User: A phenylalanine sits in a loop beside a glutamate and a glycine at this site on D-aminoacyl-tRNA deacylase from Fusobacterium nucleatum subsp. nucleatum. How does my nanobody meet it?

The target sequence is: MRTVIQRVKYAKVSVDGKILGEINKGLLVLLGITHEDSIKEVKWLVNKTKNLRIFEDEEEKMNLSLEDVKGKALIISQFTLYGNSIKGNRPSFIDAAKPDLAKDLYLKFIEELKSFDIETQEGEFGADMKVELLNDGPVTIIIDTKDANIK

The starting nanobody is: QVQLQESGGGLVQAGGSLRLSCAASGFTFSSYFIGWYRQAPGKEREFVAWINGRGDELYADSVKGRFTISRDNAKNTVYLQMNSLKPEDTAVYYCARPGATTSGSYDYWGQGTQVTVSS

Modelled complex:
Amino acid sequence: MRTVIQRVKYAKVSVDGKILGEINKGLLVLLGITHEDSIKEVKWLVNKTKNLRIFEDEEEKMNLSLEDVKGKALIISQFTLYGNSIKGNRPSFIDAAKPDLAKDLYLKFIEELKSFDIETQEGEFGADMKVELLNDGPVTIIIDTKDANIK
Amino acid sequence: QVQLQESGGGLVQAGGSLRLSCAASGFTFSSYFIGWYRQAPGKEREFVAWINGRGDELYADSVKGRFTISRDNAKNTVYLQMNSLKPEDTAVYYCARPGATTSGSYDYWGQGTQVTVSS
């Protein structure tokens, strides 16, 4: 399971000119699912996302989490995070999970995050989304569960 | 109302080719992914290919290199070009569009078109 997490002043997602999700101060989370992912990866990544210390305190040090600043999260399903362009300029998506697994775990990620009383906004799975954001910093963190020792 | 209608199925000999079409209506076609699925007799429906509005493609391993998904947004149509057909490709082929946030499946399905590959 792979995330690209961006600290934002604001973010919004639209489909067909209609806004589906919008946040102010918080995190834009792009979420990619691979074939062997399960609820274990969801729970681990949600815990990392909510506790990631990338918001600045009064001394301008990145010591505060999303929860500490009462920030919001916008969660976007993005299978292209598993795009592989090593062998050519057209990406291969062989490692991206099939739609049914990807949709199931995307929705579970959102449910898990909401269970910690984090205001969570979402896109629409399987739609061509227009995502607008102002990255605050910039600050961008990439987390892949393959680099973690998850049981 | 969202409607999907497959066509182009038929009988073909092994090693042959066939092109399926999926005509879509009742939604902004370019705003959604469209997928092909298939169901062989006595088996579960399985994923074949998926294409987004920009033309990014995803394939099942069993068809990669033999099948090509494409879309024509002007005609509201998705195509499945099937080459080097094998008897194992015999199935009813369905096109599908993802629905709202319900987990686990596509919400909108076509009626299906039969593909039969003889040895």

Reply: That is target F125, with each chain numbered sequentially rather than by an antibody scheme. Binder W50 rests against it, while binder F33 and S31 form backbone hydrogen bonds with target G126 and D128. Every structure and outcome here is a computed prediction, not a laboratory measurement.

User: What happens to binding if we go with T102W in the nanobody?

Reply: Predicted binding gets weaker, so the start remains the running best. Binder T102, in CDR3, has no consistent target contact at this stage. The tryptophan design cannot be placed reliably, which leaves the loss unexplained.

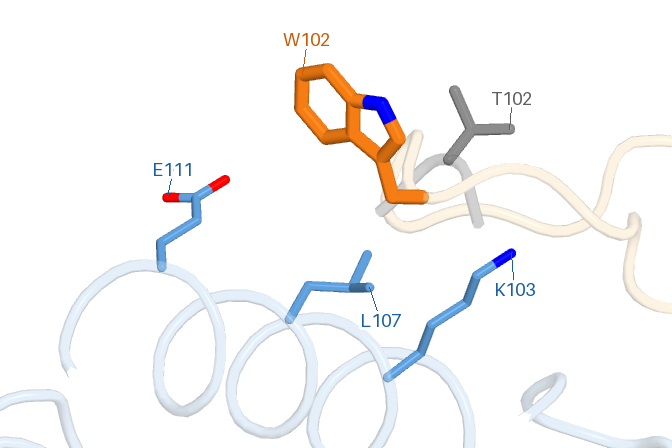
T102W is shown with target K103, L107 and E111, with the old side chain gray, the new one orange and target residues blue. Each close-up shows one of several predicted models, with close polar atoms joined by dashes; the text counts only contacts that most of the models share.

User: Is S31L predicted to strengthen or weaken binding?

Reply: Neither; predicted binding stays about the same, and S31 stays. This CDR1 serine hydrogen-bonds to target D16. Leucine instead lies against target D16 and D128, preserving the backbone bond to D128. The new packing may offset the lost hydrogen bond and the packing that binder T28 and P98 give up.

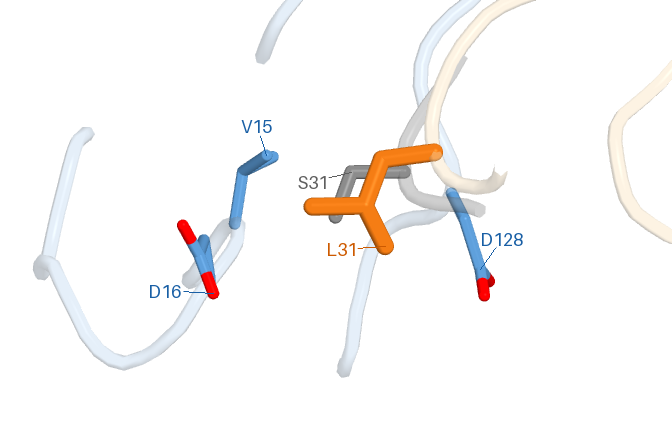
S31L is shown with target V15, D16 and D128.

User: Would Y32R bind any differently from the running best?

Reply: Yes, it is predicted to bind more strongly, and it becomes the running best. The CDR1 tyrosine rests against target E124 and A127. Arginine keeps those contacts and adds salt bridges to target D16 and E124, so a positive charge probably suits this acidic patch. CDR3 contacts also shift, with binder P98 moving from target G126 to F125.

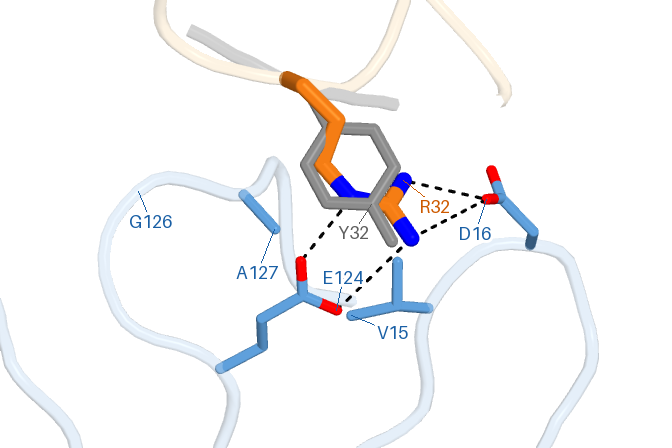
Y32R is shown with target V15, D16, E124, G126 and A127.

User: If I drop G53K from the panel, would I miss a better binder?

Reply: No, drop it; predicted binding declines. Binder G53, in CDR2, only grazes target D128. Lysine forms a salt bridge there but also approaches the positive target K130, and binder F33 loses contact with target A127. Repulsion or crowding may outweigh the new ion pair.

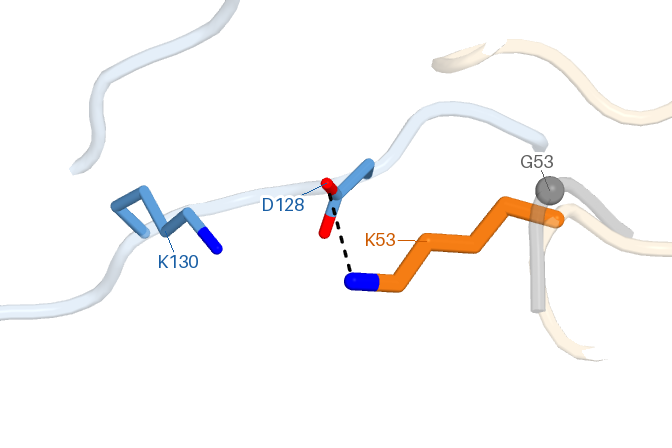
G53K is shown with target D128 and K130.

User: Should T28V+D56E bind worse than the running best?

Reply: No, it is predicted to bind about the same, and neither mutation is kept. In CDR1, valine still touches target D16 but lacks threonine's hydrogen bond to it. In CDR2, aspartate lies against target F93, whereas glutamate only brushes target F79, T80 and F93. The mutations could each be neutral or could cancel out.

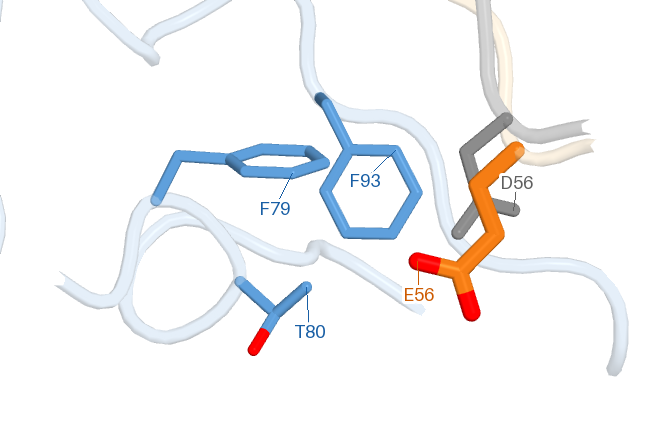
D56E is shown with target F79, T80 and F93.

User: What happens if we go with R54L+G99Y?

Reply: Predicted binding improves, and both mutations join the running best. In CDR2, arginine skims target T80 and D128, and leucine skims only D128. In CDR3, glycine's backbone bond to target K103 gives way to tyrosine packing against target E124.

Elsewhere, binder A100 gains contact with target K103 and L107, and binder D56 with target F79, although binder Y37 lets go of target D100. The added packing may explain the gain, but neither mutation can take the credit alone.

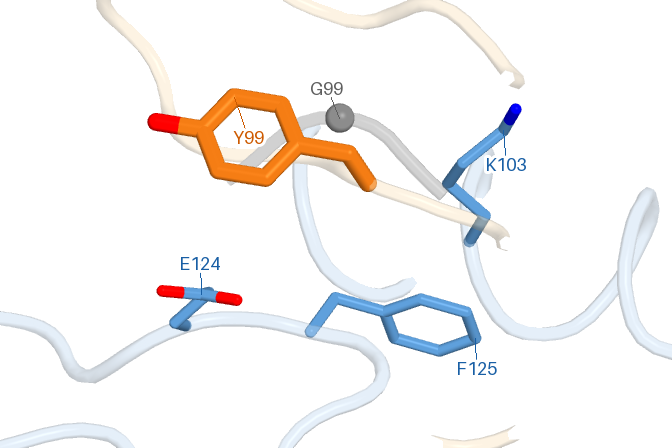
G99Y is shown with target K103, E124 and F125.

User: Is P98T predicted to strengthen or weaken binding?

Reply: It is predicted to weaken it greatly, so P98 stays. This CDR3 proline sits against target F125, and the threonine design has no dependable pose. Proline restricts the backbone, so it may hold the loop in shape as well as supplying a nonpolar contact.

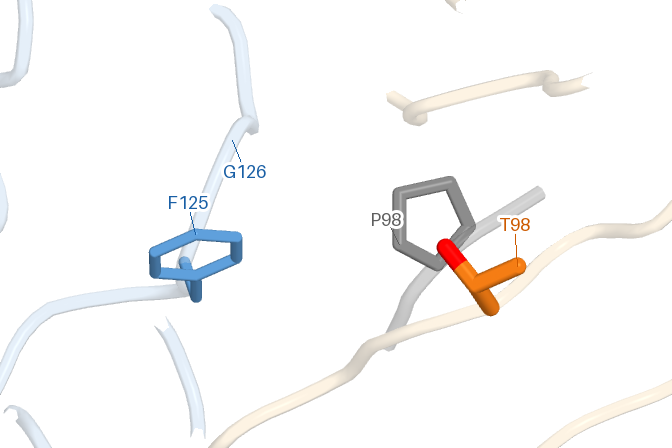
P98T is shown with target F125 and G126.

User: Would D56L change binding relative to the running best?

Reply: Yes, modelled binding is stronger, and L56 is carried forward. Both side chains at this CDR2 position touch target F79 and F93. With the partners unchanged, the likely reason is chemistry: leucine suits aromatic rings, whereas aspartate must shed water to sit against them.

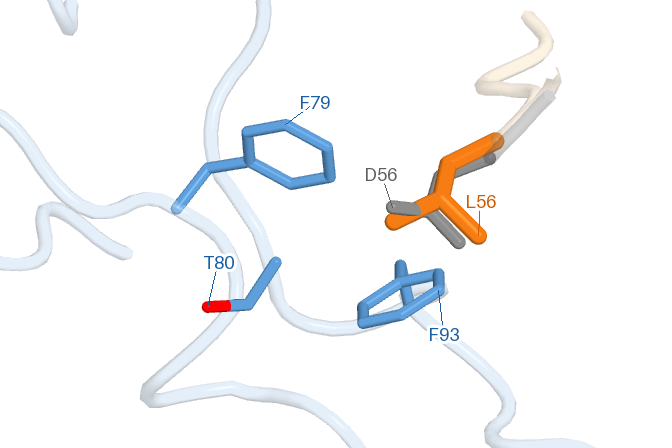
D56L is shown with target F79, T80 and F93.

User: Would leaving out T28L+A100I mean missing a better binder?

Reply: No, leave it out; predicted binding falls sharply. In the running best, T28 touches target D16. Binder A100, in CDR3, fits against target K103, L107 and F125 and bonds to the F125 backbone. The new design has no trustworthy placement. Branched isoleucine may crowd that spot, but its effect cannot be separated from that of T28L.

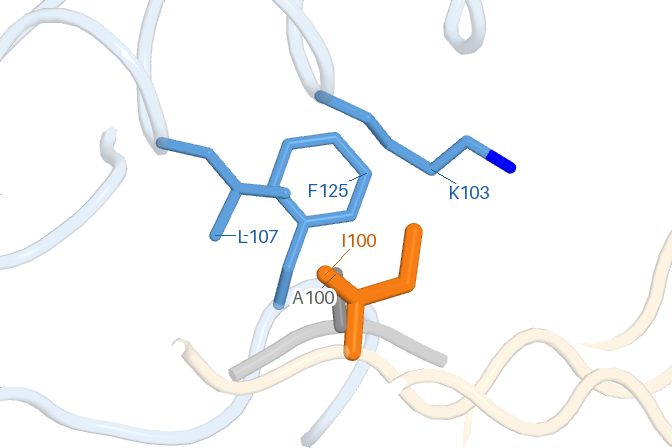
A100I is shown with target K103, L107 and F125.

User: Should A100G bind worse than the running best?

Reply: No, it is expected to bind better, and it becomes the running best. Glycine gives up alanine's packing but retains the backbone bond to target F125. Meanwhile, binder S105 and the backbone of binder Y99 gain hydrogen bonds to target K103. Removing the methyl group may let CDR3 settle into a better position.

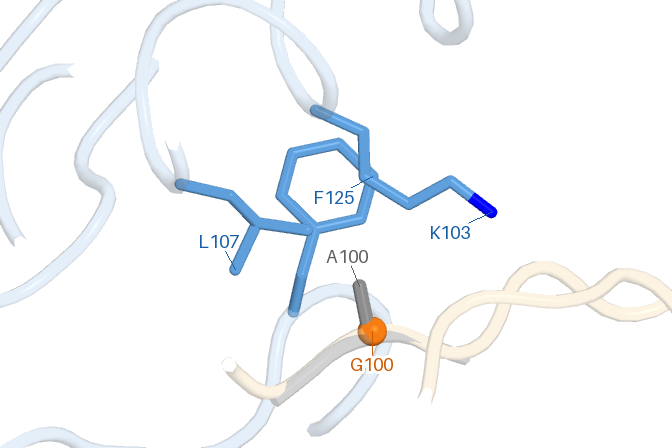
A100G is shown with target K103, L107 and F125.

User: What happens to binding with G100L?

Reply: It gets much weaker in the prediction, so G100 stays. Leucine keeps the backbone bond and adds packing against target K103, Y106, L107 and F125. However, binder Y99 loses its bond to target K103, and binder F33 and L54 lose contacts with target D128. The bulk seems to gain local contacts at the expense of the wider fit.

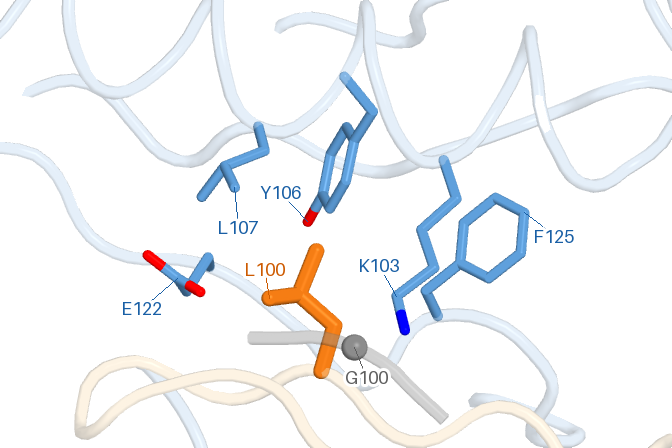
G100L is shown with target K103, Y106, L107, E122 and F125.

User: Is R32K+G53K predicted to strengthen or weaken binding?

Reply: It is predicted to weaken it severely, and neither mutation is kept. Binder K32 preserves arginine's salt bridge to target D16 but not the one to E124. Binder K53 trades glycine's backbone bond to target D128 for a salt bridge, again close to target K130, while binder F33 and L54 lose their D128 contacts. G53K is unfavorable alone on an earlier background, but both mutations may contribute here.

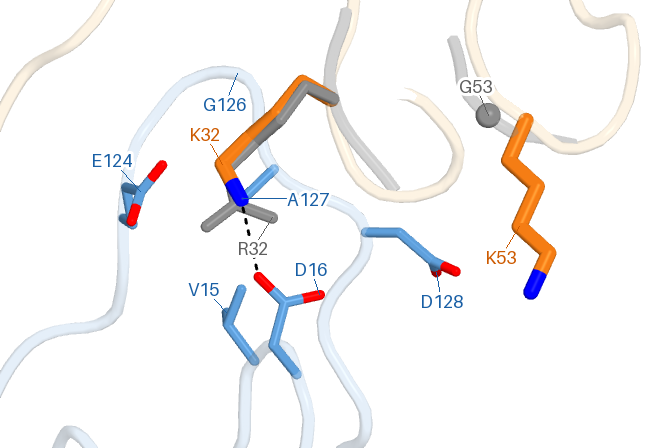
R32K+G53K is shown with target V15, D16, E124, G126, A127 and D128.

User: Would G100Y bind any differently from the running best?

Reply: Yes, it is predicted to bind far more weakly, so glycine remains. Tyrosine retains the backbone bond, lies against target K103 and F125, and hydrogen-bonds to K103. Yet binder P98 comes away from target F125, and binder F33 and L54 again lose their hold on target D128. As with leucine, a large side chain probably displaces its neighbors.

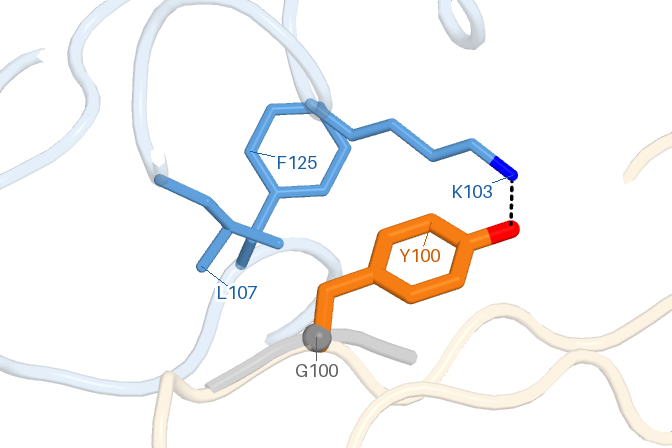
G100Y is shown with target K103, L107 and F125.

User: If I skip G100Y+S105Q, do I miss a better binder?

Reply: No, skip it; computed binding is far weaker. In the running best, G100 bonds to the backbone of target F125, and S105, also in CDR3, bonds to target K103. The new pose is too uncertain to read contacts from. G100Y alone produces a large predicted loss, and S105Q does not rescue it.

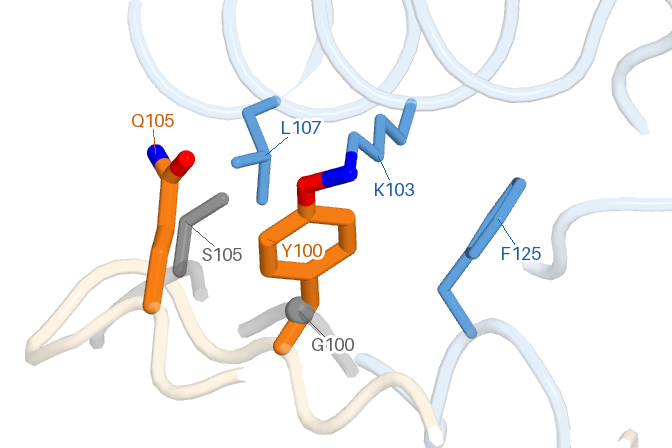
G100Y+S105Q is shown with target K103, L107 and F125.

User: Should F33V bind worse than the running best?

Reply: Yes, it is predicted to bind worse, so F33 stays. This CDR1 phenylalanine spans target F79, G126, A127 and D128. Valine keeps only the packing and backbone bond with G126. Binder L54 also loses its bond to target D128, and binder L56 its contact with target F93, suggesting that the ring helps support CDR2.

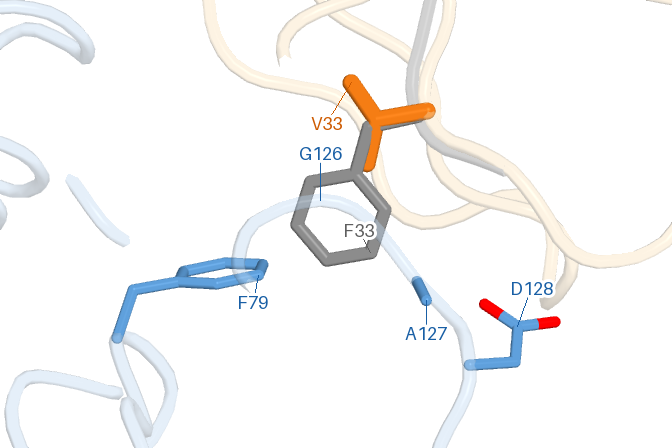
F33V is shown with target F79, G126, A127 and D128.

User: What happens if we go with Y99E?

Reply: Predicted binding gets much weaker, and Y99 is retained. Like tyrosine, glutamate touches target E124 and bonds through its backbone to target K103, but it puts a negative charge beside E124. Binder R97 loses its salt bridge to that residue, and binder P98 its contact with target F125. Charge repulsion is a plausible cause.

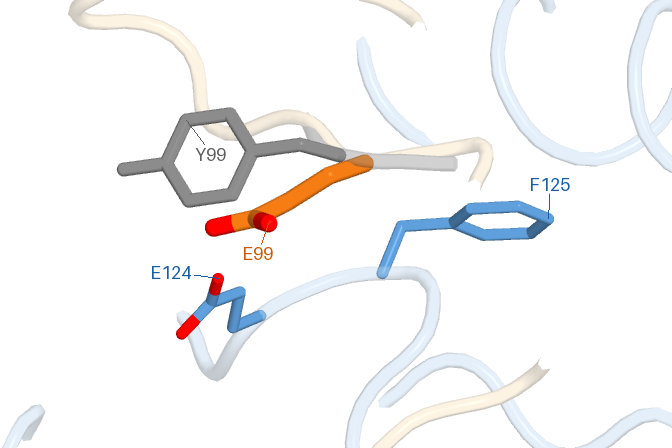
Y99E is shown with target E124 and F125.

User: Is T28N predicted to strengthen or weaken binding?

Reply: Neither; predicted binding is roughly unchanged, so T28 stays. Threonine now simply touches target D16, and asparagine adds a hydrogen bond to it. That bond may be worth little more than the bonds to water it replaces.

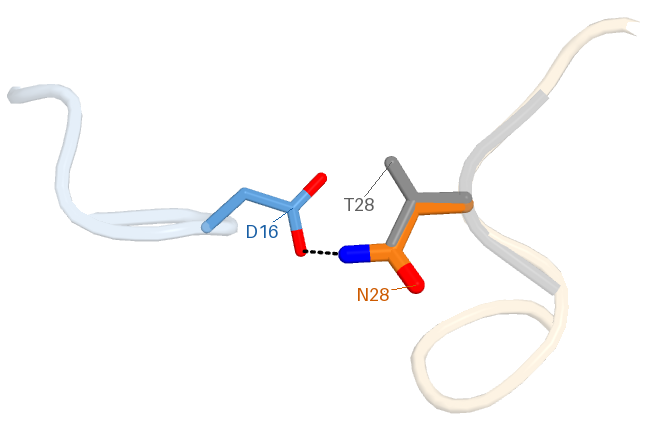
T28N is shown with target D16.

User: Would G53R bind any differently from the running best?

Reply: Yes, far more weakly in the prediction, so G53 stays. Like lysine, arginine forms a salt bridge with target D128 while nearing target K130. The backbone bonds from binder positions 53 and 54 to D128 disappear, as does binder F33's contact with it. Both size and charge may be responsible.

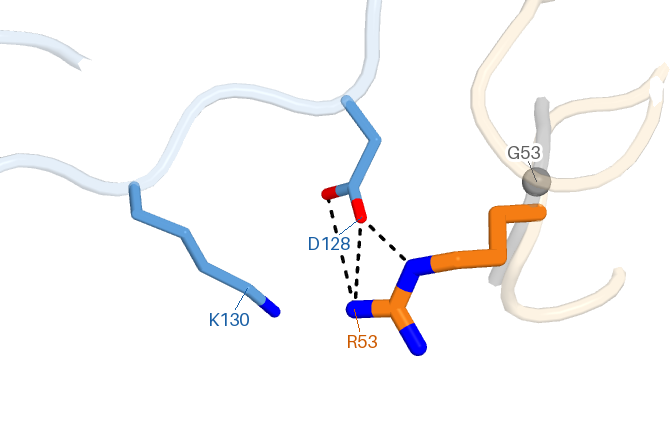
G53R is shown with target D128 and K130.

User: Which design is best overall?

Reply: The one carrying Y32R+R54L+D56L+G99Y+A100G. It is predicted to bind far better than the start, with a confidently modelled interface.

Its sequence is: QVQLQESGGGLVQAGGSLRLSCAASGFTFSSRFIGWYRQAPGKEREFVAWINGLGLELYADSVKGRFTISRDNAKNTVYLQMNSLKPEDTAVYYCARPYGTTSGSYDYWGQGTQVTVSS

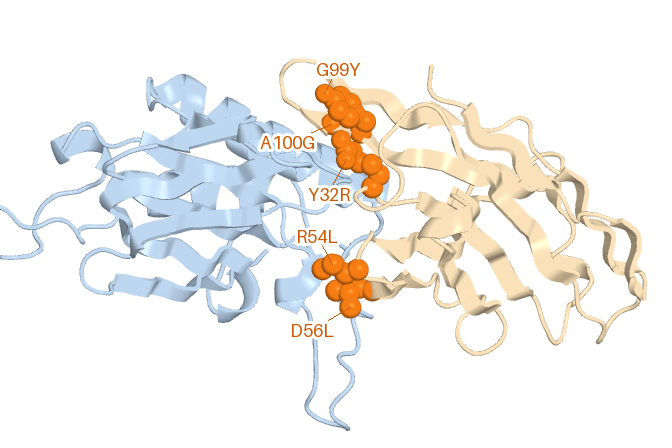
The final complex is shown with the target pale blue, the binder pale orange and the side chains that differ from the start as orange spheres.

User: What does this target want from a binder?

Reply: The predictions favor a binder whose backbone lies close along the target loop from F125 to D128, hydrogen-bonding through binder positions 31, 33, 53, 54 and 100. Glycine is the preferred residue among those tried at 53 and 100, probably because it permits that approach.

Around this backbone contact, they favor side chains that match the local chemistry. Binder R32 pairs with target D16 and E124, and binder R97 and Y99 also engage E124. On the nonpolar side, binder F33 covers target F79, binder L56 meets target F79 and F93, and binder W50 and P98 rest on target F125. The side chains at binder positions 28 and 31 appear more forgiving.

In the binder, the predictions argue against long positive residues at 53, bulk at 100, an acid at 99, tryptophan at 102, and trading F33 for valine or P98 for threonine. They favor added contacts that leave the close fit along the target loop intact.